Nanobody variants against an Oceanospirillales COQ10 START domain protein

A loop tryptophan is the most distinctive residue of the site considered here, on the coenzyme Q-binding protein COQ10 START domain-containing protein from Oceanospirillales. The site also takes in a largely nonpolar helical stretch, further aromatic residues and lysines. All structures and binding effects described here are predictions, and none has been measured.

Target sequence: MSKVSRSALIMHSVEQMYELVADVESYSEFLPWCQSARILSSEGNVIEASLSLAKGGLGYEFATRNRMNRNESIEMQLLKGPFSHLQGAWTFKALGDEGCKVSLDLEFELSNPILQATVGSVFGQAMNKMVEAFCQRADQLYGTGNR

Starting nanobody: QVQLVESGGGLVQPGGSLRLSCAASGFSFTSSRLLVLGWFRQAPGQGLEAVAAILADSGKTYYADSVKGRFTISRDNSKNTLYLQMNSLRAEDTAVYYCAAILDDDDPFGMFYNYWGQGTLVTVSS

Modelled complex:
Amino acid sequence: MSKVSRSALIMHSVEQMYELVADVESYSEFLPWCQSARILSSEGNVIEASLSLAKGGLGYEFATRNRMNRNESIEMQLLKGPFSHLQGAWTFKALGDEGCKVSLDLEFELSNPILQATVGSVFGQAMNKMVEAFCQRADQLYGTGNR
Amino acid sequence: QVQLVESGGGLVQPGGSLRLSCAASGFSFTSSRLLVLGWFRQAPGQGLEAVAAILADSGKTYYADSVKGRFTISRDNSKNTLYLQMNSLRAEDTAVYYCAAILDDDDPFGMFYNYWGQGTLVTVSS
Repeated sequence: MSKVSRSALIMHSVEQMYELVADVESYSEFLPWCQSARILSSEGNVIEASLSLAKGGLGYEFATRNRMNRNESIEMQLLKGPFSHLQGAWTFKALGDEGCKVSLDLEFELSNPILQATVGSVFGQAMNKMVEAFCQRADQLYGTGNR
Repeated sequence: QVQLVESGGGLVQPGGSLRLSCAASGFSFTSSRLLVLGWFRQAPGQGLEAVAAILADSGKTYYADSVKGRFTISRDNSKNTLYLQMNSLRAEDTAVYYCAAILDDDDPFGMFYNYWGQGTLVTVSS
């Protein structure tokens, strides 16, 4: 069982950051490894989504079940992917009137020894880059620091 | 432009040997950007299987149980080339073999090898 926690402080509102992370179908526009993203089902506050990730002609599909707690959290559970287990949450906490602390906390298990030794050793660095990618996208969409 | 190009596949008899090569371009094996090099394979009708890997900074190697003692991963940094020496080949080793790398990159999932070759076919048949 491995755990990763990463966060960023950003001068965008909780609503802006929540809406950005919640808009799964736009992920392929700014996440360079994301070939496509689509909603598989939507019922109440639970959305199942699929991401197709690829480079160089080979790829993986990841499917998650996401509990959408508007402007508070997005709780994720892996439905399909290369992990034996993966779950976690995005959380959004207000910093005054103009800012947000965006956090990603993941818990995962890798059953393949080669993947455990290789992917597992670099996973935390990759999650930090993922959080940074969303922060950069927010600046692109909403302007830097609420200027 | 990162490229990985495999070669050395072919038809070989059970018990035989084959050496696969993976020539890399667009990055250097000595660059701090390189984190992991690995070999994967996909047999007909099967999923992708990790075969062997080598960590760039420590040089530590890992092997699937099915190939331990028979296969050896190695690299030549001066030629920017990864190798897989396959000995005592068996029919179940028949697969398309892929070279793959983890580079320190803007990969938002980073959970998986982000660069792949096109594959080379190995057929073990009598």

Residues are numbered sequentially along each chain, not by an antibody scheme. Each step mutates the incumbent, the best binder so far, and is compared with it.

Step 1. Arginine in place of Ile102, in CDR3, ranks higher and is carried forward. Isoleucine rests against target Val122, whereas arginine reaches target Val119 as well, perhaps using its long aliphatic stem. Binder Met111 gains contact with target Trp33 and Met127, and binder Tyr62 with target Thr118. The added packing appears to outweigh a lost salt bridge between binder Asp104 and target Lys129.

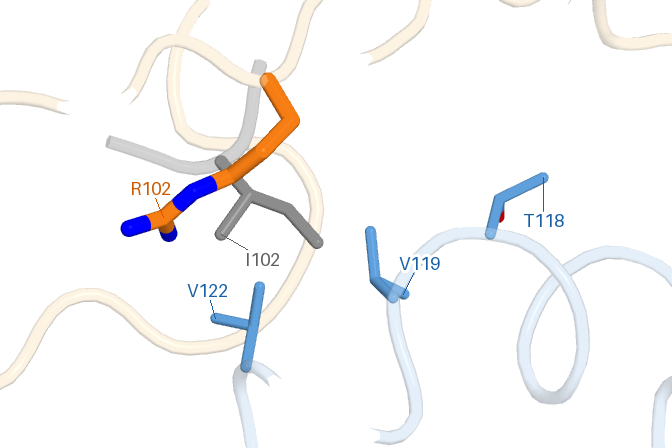
Arginine (orange) in place of Ile102 (gray), with target Thr118, Val119 and Val122 in blue. The close-ups each come from a single predicted structure, whose polar contacts are dashed; the discussion ignores those that don't recur across predictions.

Step 2. With alanine in place of Val36 in CDR1 and serine in place of Gly110 in CDR3, computed binding goes down. In the incumbent, Val36 lies against target Thr118, and Gly110 grazes target Val122 and Ala126. The variant cannot be placed reliably, so contacts do not explain the decline.

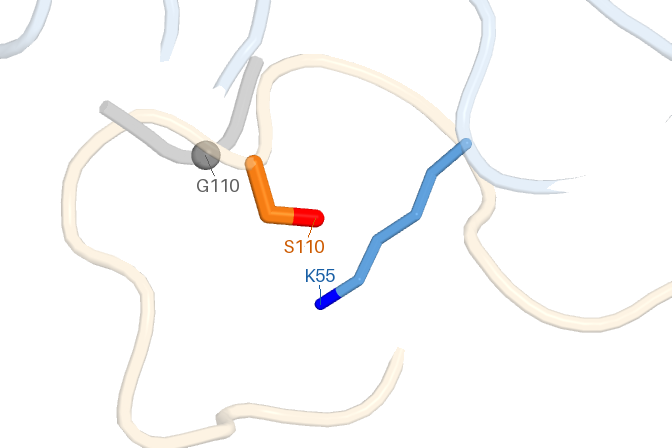
Serine in place of Gly110, with target Lys55.

Step 3. Alanine in place of Val36, now with histidine in place of Arg102, scores below the incumbent. The original side chains cover target Thr118, Val119 and Val122. A shorter, stiffer histidine may follow this helical surface less well, but the new binding geometry is uncertain and neither mutation is tested alone.

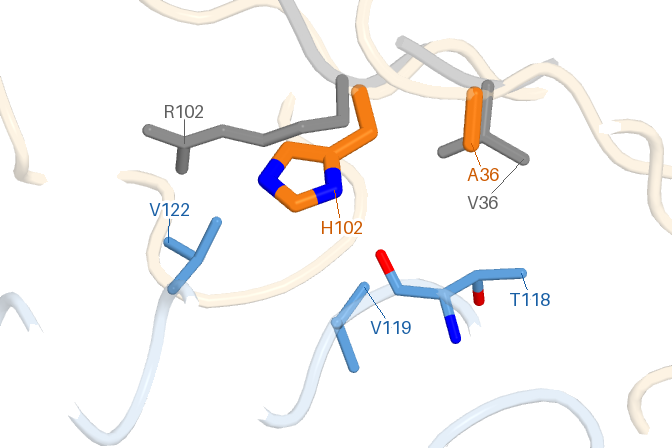
Histidine in place of Arg102 and alanine in place of Val36, with target Thr118, Val119 and Val122.

Step 4. Alanine in place of Val36, threonine in place of Asp105 and serine in place of Tyr115 are together predicted to impair binding. Val36 meets target Thr118, while the two CDR3 residues have no consistent partner in the incumbent. Without a dependable model of the new complex, the cause stays open.

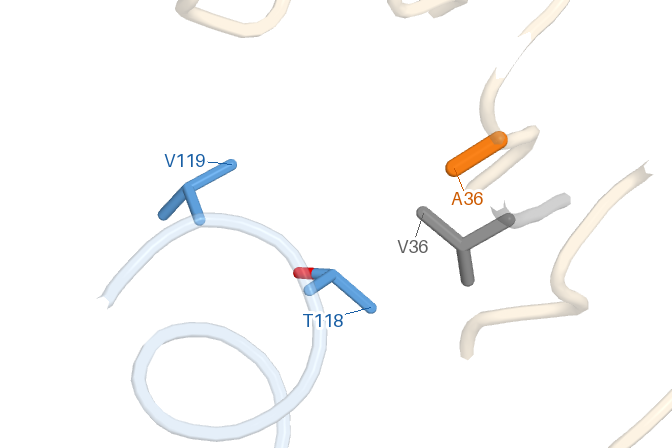
Alanine in place of Val36, with target Thr118 and Val119.

Step 5. A variant with histidine in place of Ser32, asparagine in place of Met111 and aspartate in place of Phe112 ranks far lower. Ser32, in CDR1, makes no regular contact. In CDR3, however, Met111 nestles among target Trp33, Phe123, Ala126 and Met127, and Phe112 among target Tyr60, Leu110, Val119 and Phe123. No clear binding mode emerges, plausibly because polar groups are costly to bury in such hydrophobic surroundings.

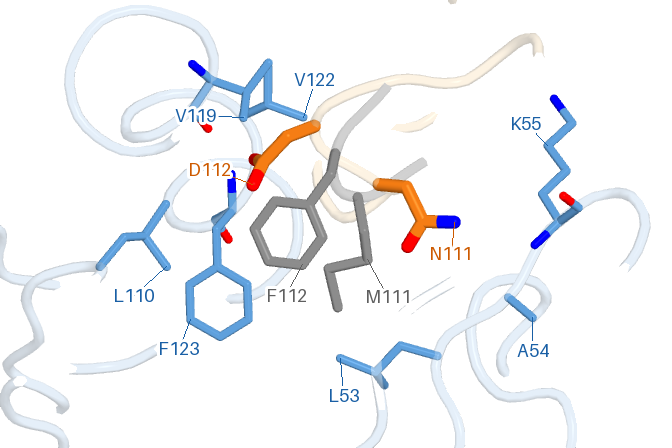
Asparagine in place of Met111 and aspartate in place of Phe112, overlaid on the earlier design's pose, with target Leu110, Val119 and Phe123.

Step 6. Leucine in place of Ala53 in CDR2, leucine in place of Asp105 and lysine in place of Gly110 send computed binding sharply down. Ala53 only brushes target Ile114 and Thr118, Gly110 skims target Val122 and Ala126, and binder Asp105 has no fixed partner. Larger side chains at the two small positions may crowd the helix, although the variant's placement is too uncertain to tell.

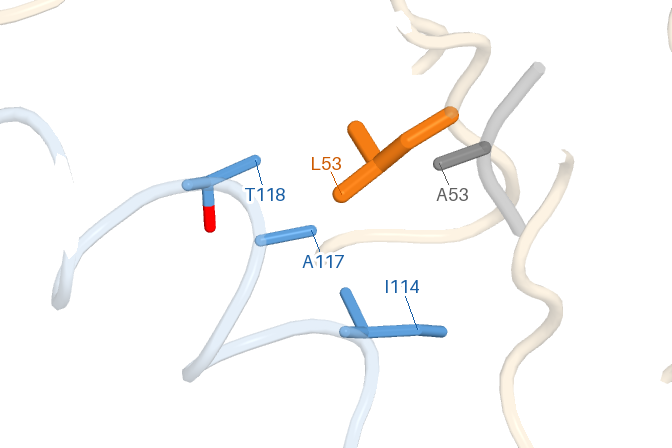
Leucine in place of Ala53, with target Ile114, Ala117 and Thr118.

Step 7. A variant with leucine in place of Arg102, proline in place of Phe109 and serine in place of Gly110 is predicted to bind better and becomes the incumbent. Leucine retains the contact with target Val122. Where phenylalanine leaned on target Trp33, proline forms a backbone hydrogen bond to it and meets target Ala126 and Lys129, while serine settles against the same tryptophan. Binder Asp106 gains contact with target Pro32 and a salt bridge to target Lys55, and binder Pro108 reaches target Leu31, though binder Met111 leaves target Ala126. Proline may stiffen CDR3 in a suitable shape, but no single mutation can take the credit.

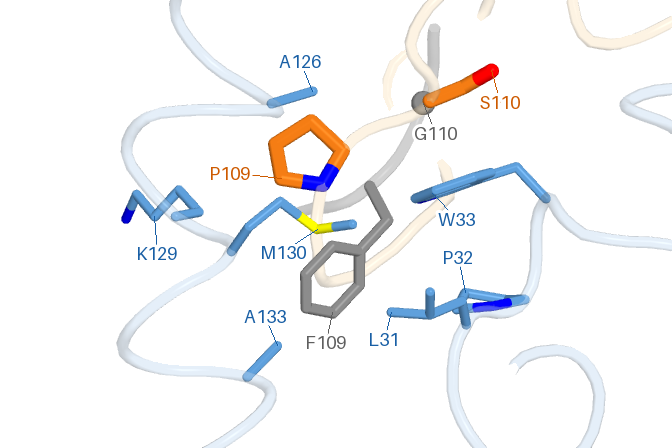
Proline in place of Phe109 and serine in place of Gly110, with target Trp33, Ala126 and Lys129.

Step 8. Aspartate in place of Asn114, in CDR3, scores far below the incumbent. Asparagine makes only glancing contact with target Lys55, and aspartate sits more closely against it, without a salt bridge. Binder Pro108 picks up target Lys129 but loses target Leu31, Ala133 and its backbone hydrogen bond to target Trp33. A seemingly complementary charge thus appears to disturb another part of the loop.

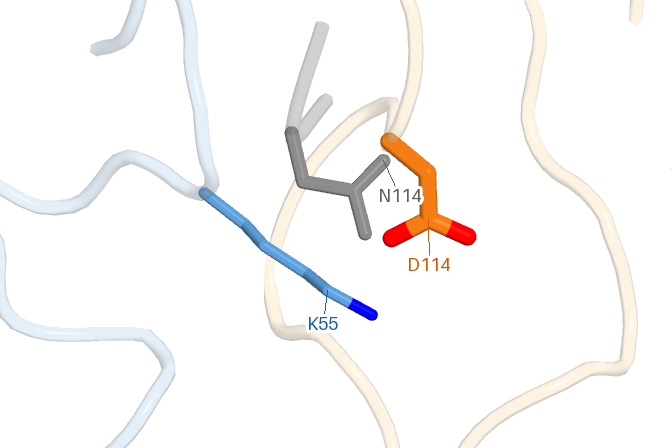
Aspartate in place of Asn114, with target Lys55.

Step 9. Glutamine in place of Val36 and glutamate in place of Met111 are predicted to impair binding severely. Valine contacts target Thr118, and methionine fills the space among target Trp33, Leu53, Phe123 and Met127. The variant has no trustworthy pose. Burying a carboxylate in that nonpolar pocket is a likely penalty, though glutamine may contribute.

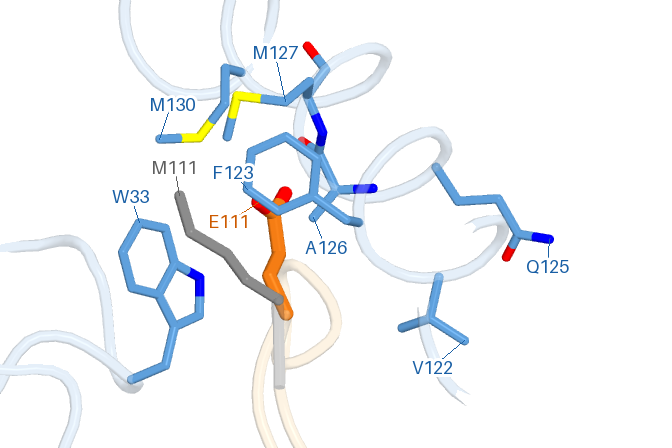
Glutamate in place of Met111, overlaid on the earlier design's pose, with target Trp33, Phe123 and Met127.

Step 10. The combination of tyrosine in place of Asp107, valine in place of Ser110 and leucine in place of Met111 ranks lower. Aspartate lightly touches target Pro32, and tyrosine is similarly marginal beside target Trp33 and Lys129. The binder shifts, and its residues 110 and 111 leave target Trp33 for target Tyr60, valine through a backbone hydrogen bond and leucine through packing. Binder Asp106 loses its salt bridge. Branched side chains may fit poorly beside the tryptophan.

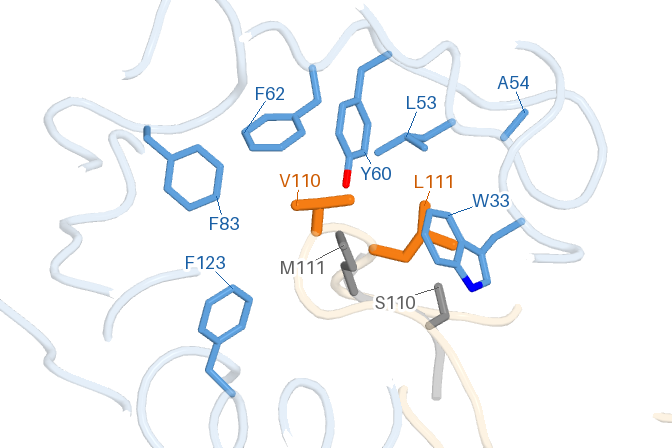
Leucine in place of Met111 and valine in place of Ser110, with target Trp33, Tyr60 and Phe123.

Step 11. With only valine in place of Ser110, computed binding goes down. Valine touches target Trp33 as serine does, but binder Pro108 and Pro109 both lose their backbone hydrogen bonds to it. The extra bulk probably displaces the neighboring backbone.

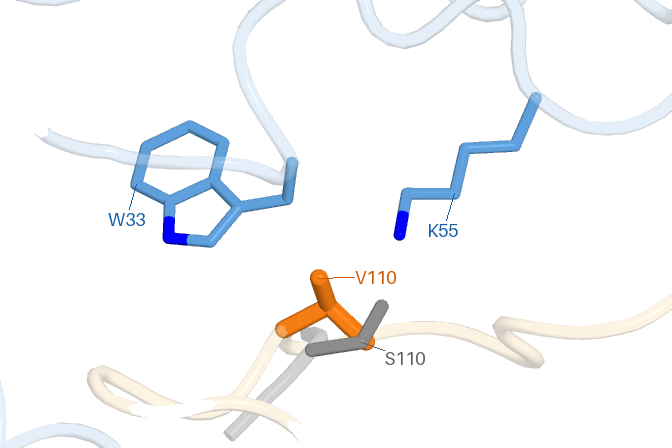
Valine in place of Ser110, with target Trp33 and Lys55.

Step 12. Phenylalanine in place of Pro108, isoleucine in place of Ser110 and threonine in place of Asn114 together score far below the incumbent. Pro108 fits against target Leu31, Pro32 and Ala133 and hydrogen-bonds to target Trp33. Binder Ser110 adjoins that tryptophan, and Asn114 grazes target Lys55. The new arrangement is unresolved, but lost rigidity and added bulk could both spoil this close fit.

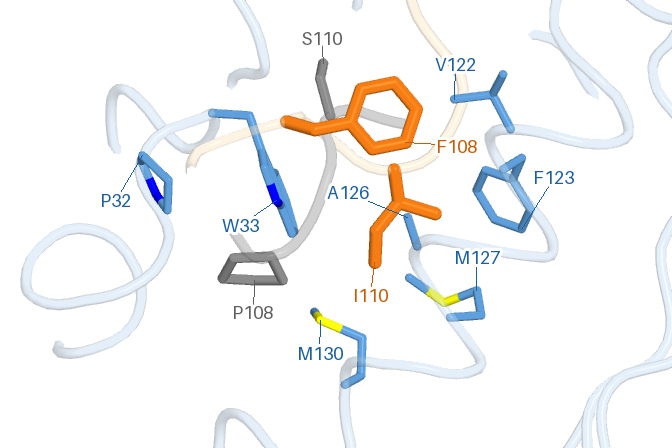
Phenylalanine in place of Pro108 and isoleucine in place of Ser110, overlaid on the earlier design's pose, with target Pro32, Trp33 and Met130.

Step 13. With alanine in place of Leu102, glycine in place of Ser110 and leucine in place of Met111, the nanobody is predicted to bind far worse. It moves on the target: alanine gives up target Val122, glycine trades target Trp33 for a faint touch on that valine, and the new leucine finds no lasting contact. Losing hydrophobic packing on both the helix and the pocket probably accounts for the size of the drop.

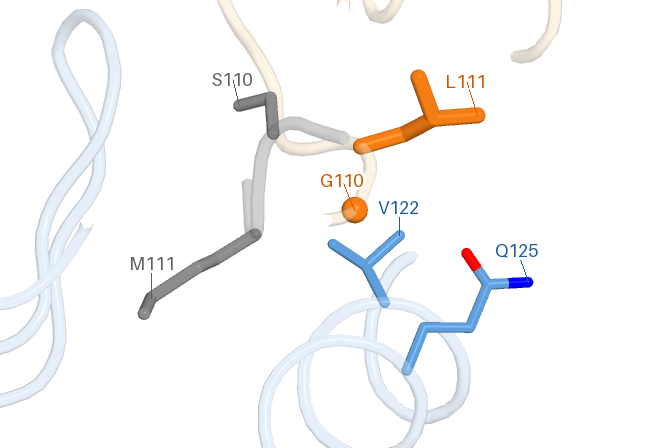
Leucine in place of Met111 and glycine in place of Ser110, with the old binder overlaid on the new pose beside target Val122 and Gln125.

Step 14. Phenylalanine in place of Met111, paired with aspartate in place of Asn114, ranks far lower. The ring keeps target Phe123 and adds target Phe83, but forfeits target Trp33, Leu53 and Met127. Aspartate again lies against target Lys55, which loses its salt bridge with binder Asp106, while binder Asp105 gains a backbone hydrogen bond to target Lys129. Since this aspartate alone is very costly in step 8, the effect of phenylalanine is unclear.

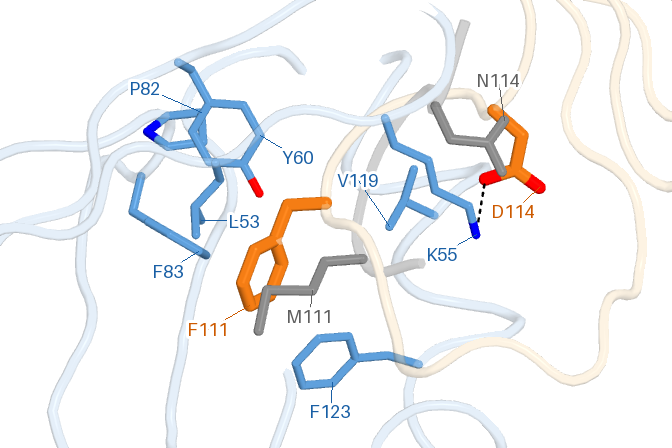
Phenylalanine in place of Met111 and aspartate in place of Asn114, with target Lys55, Phe83 and Phe123.

Step 15. Alanine in place of Val36 and alanine in place of Ser110 are predicted to improve binding, and both are kept. They preserve the contacts with target Thr118 and Trp33, respectively, and binder Tyr115 gains a hydrogen bond to target Lys55. A methyl group may suit the tryptophan ring without valine's bulk, but the mutations are not separated. Ala36 also occurs in the lower-ranked variants of steps 2 to 4, so its own contribution is uncertain.

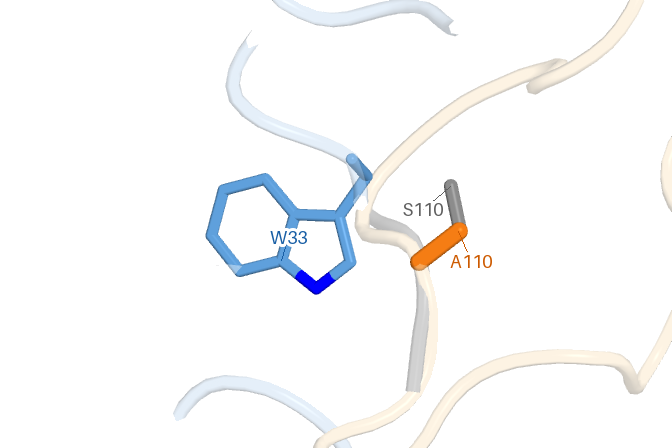
Alanine in place of Ser110, with target Trp33.

The step 15 variant is the best of the series and ranks far higher than the start, from which it differs by Ala36, Leu102, Pro109 and Ala110. Its interface is predicted with moderate confidence.

Final nanobody: QVQLVESGGGLVQPGGSLRLSCAASGFSFTSSRLLALGWFRQAPGQGLEAVAAILADSGKTYYADSVKGRFTISRDNSKNTLYLQMNSLRAEDTAVYYCAALLDDDDPPAMFYNYWGQGTLVTVSS

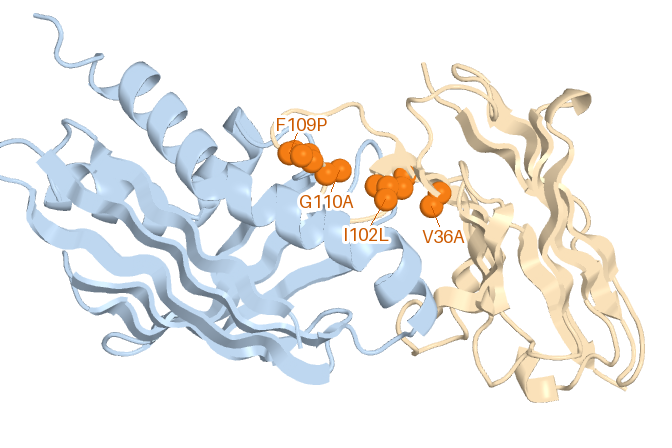
The final complex, with the target pale blue, the binder pale orange and side chains that differ from the start as orange spheres.

The predictions favor a CDR3 fitted closely around target Trp33, with prolines at binder positions 108 and 109 making backbone hydrogen bonds and a small residue, alanine or serine, at 110. Binder Met111 and Phe112 supply flexible and aromatic hydrophobic anchors around target Phe123. Against the target helix, the favored binder has a sizeable aliphatic segment at 102 and a small nonpolar residue at 36, while its Tyr113 hydrogen-bonds to target Thr118. Binder Asp106, Asn114 and Tyr115 engage target Lys55, and the unvaried framework residues Phe40, Leu48 and Trp116 cover the patch around target Leu58 and Tyr60.

The clearest things to avoid in the binder are valine at 110 and aspartate at 114, each tested alone. Combined mutations also argue against larger residues at 110, polar residues at 111 or 112, leucine at 111, alanine or histidine at 102, and replacing Pro108.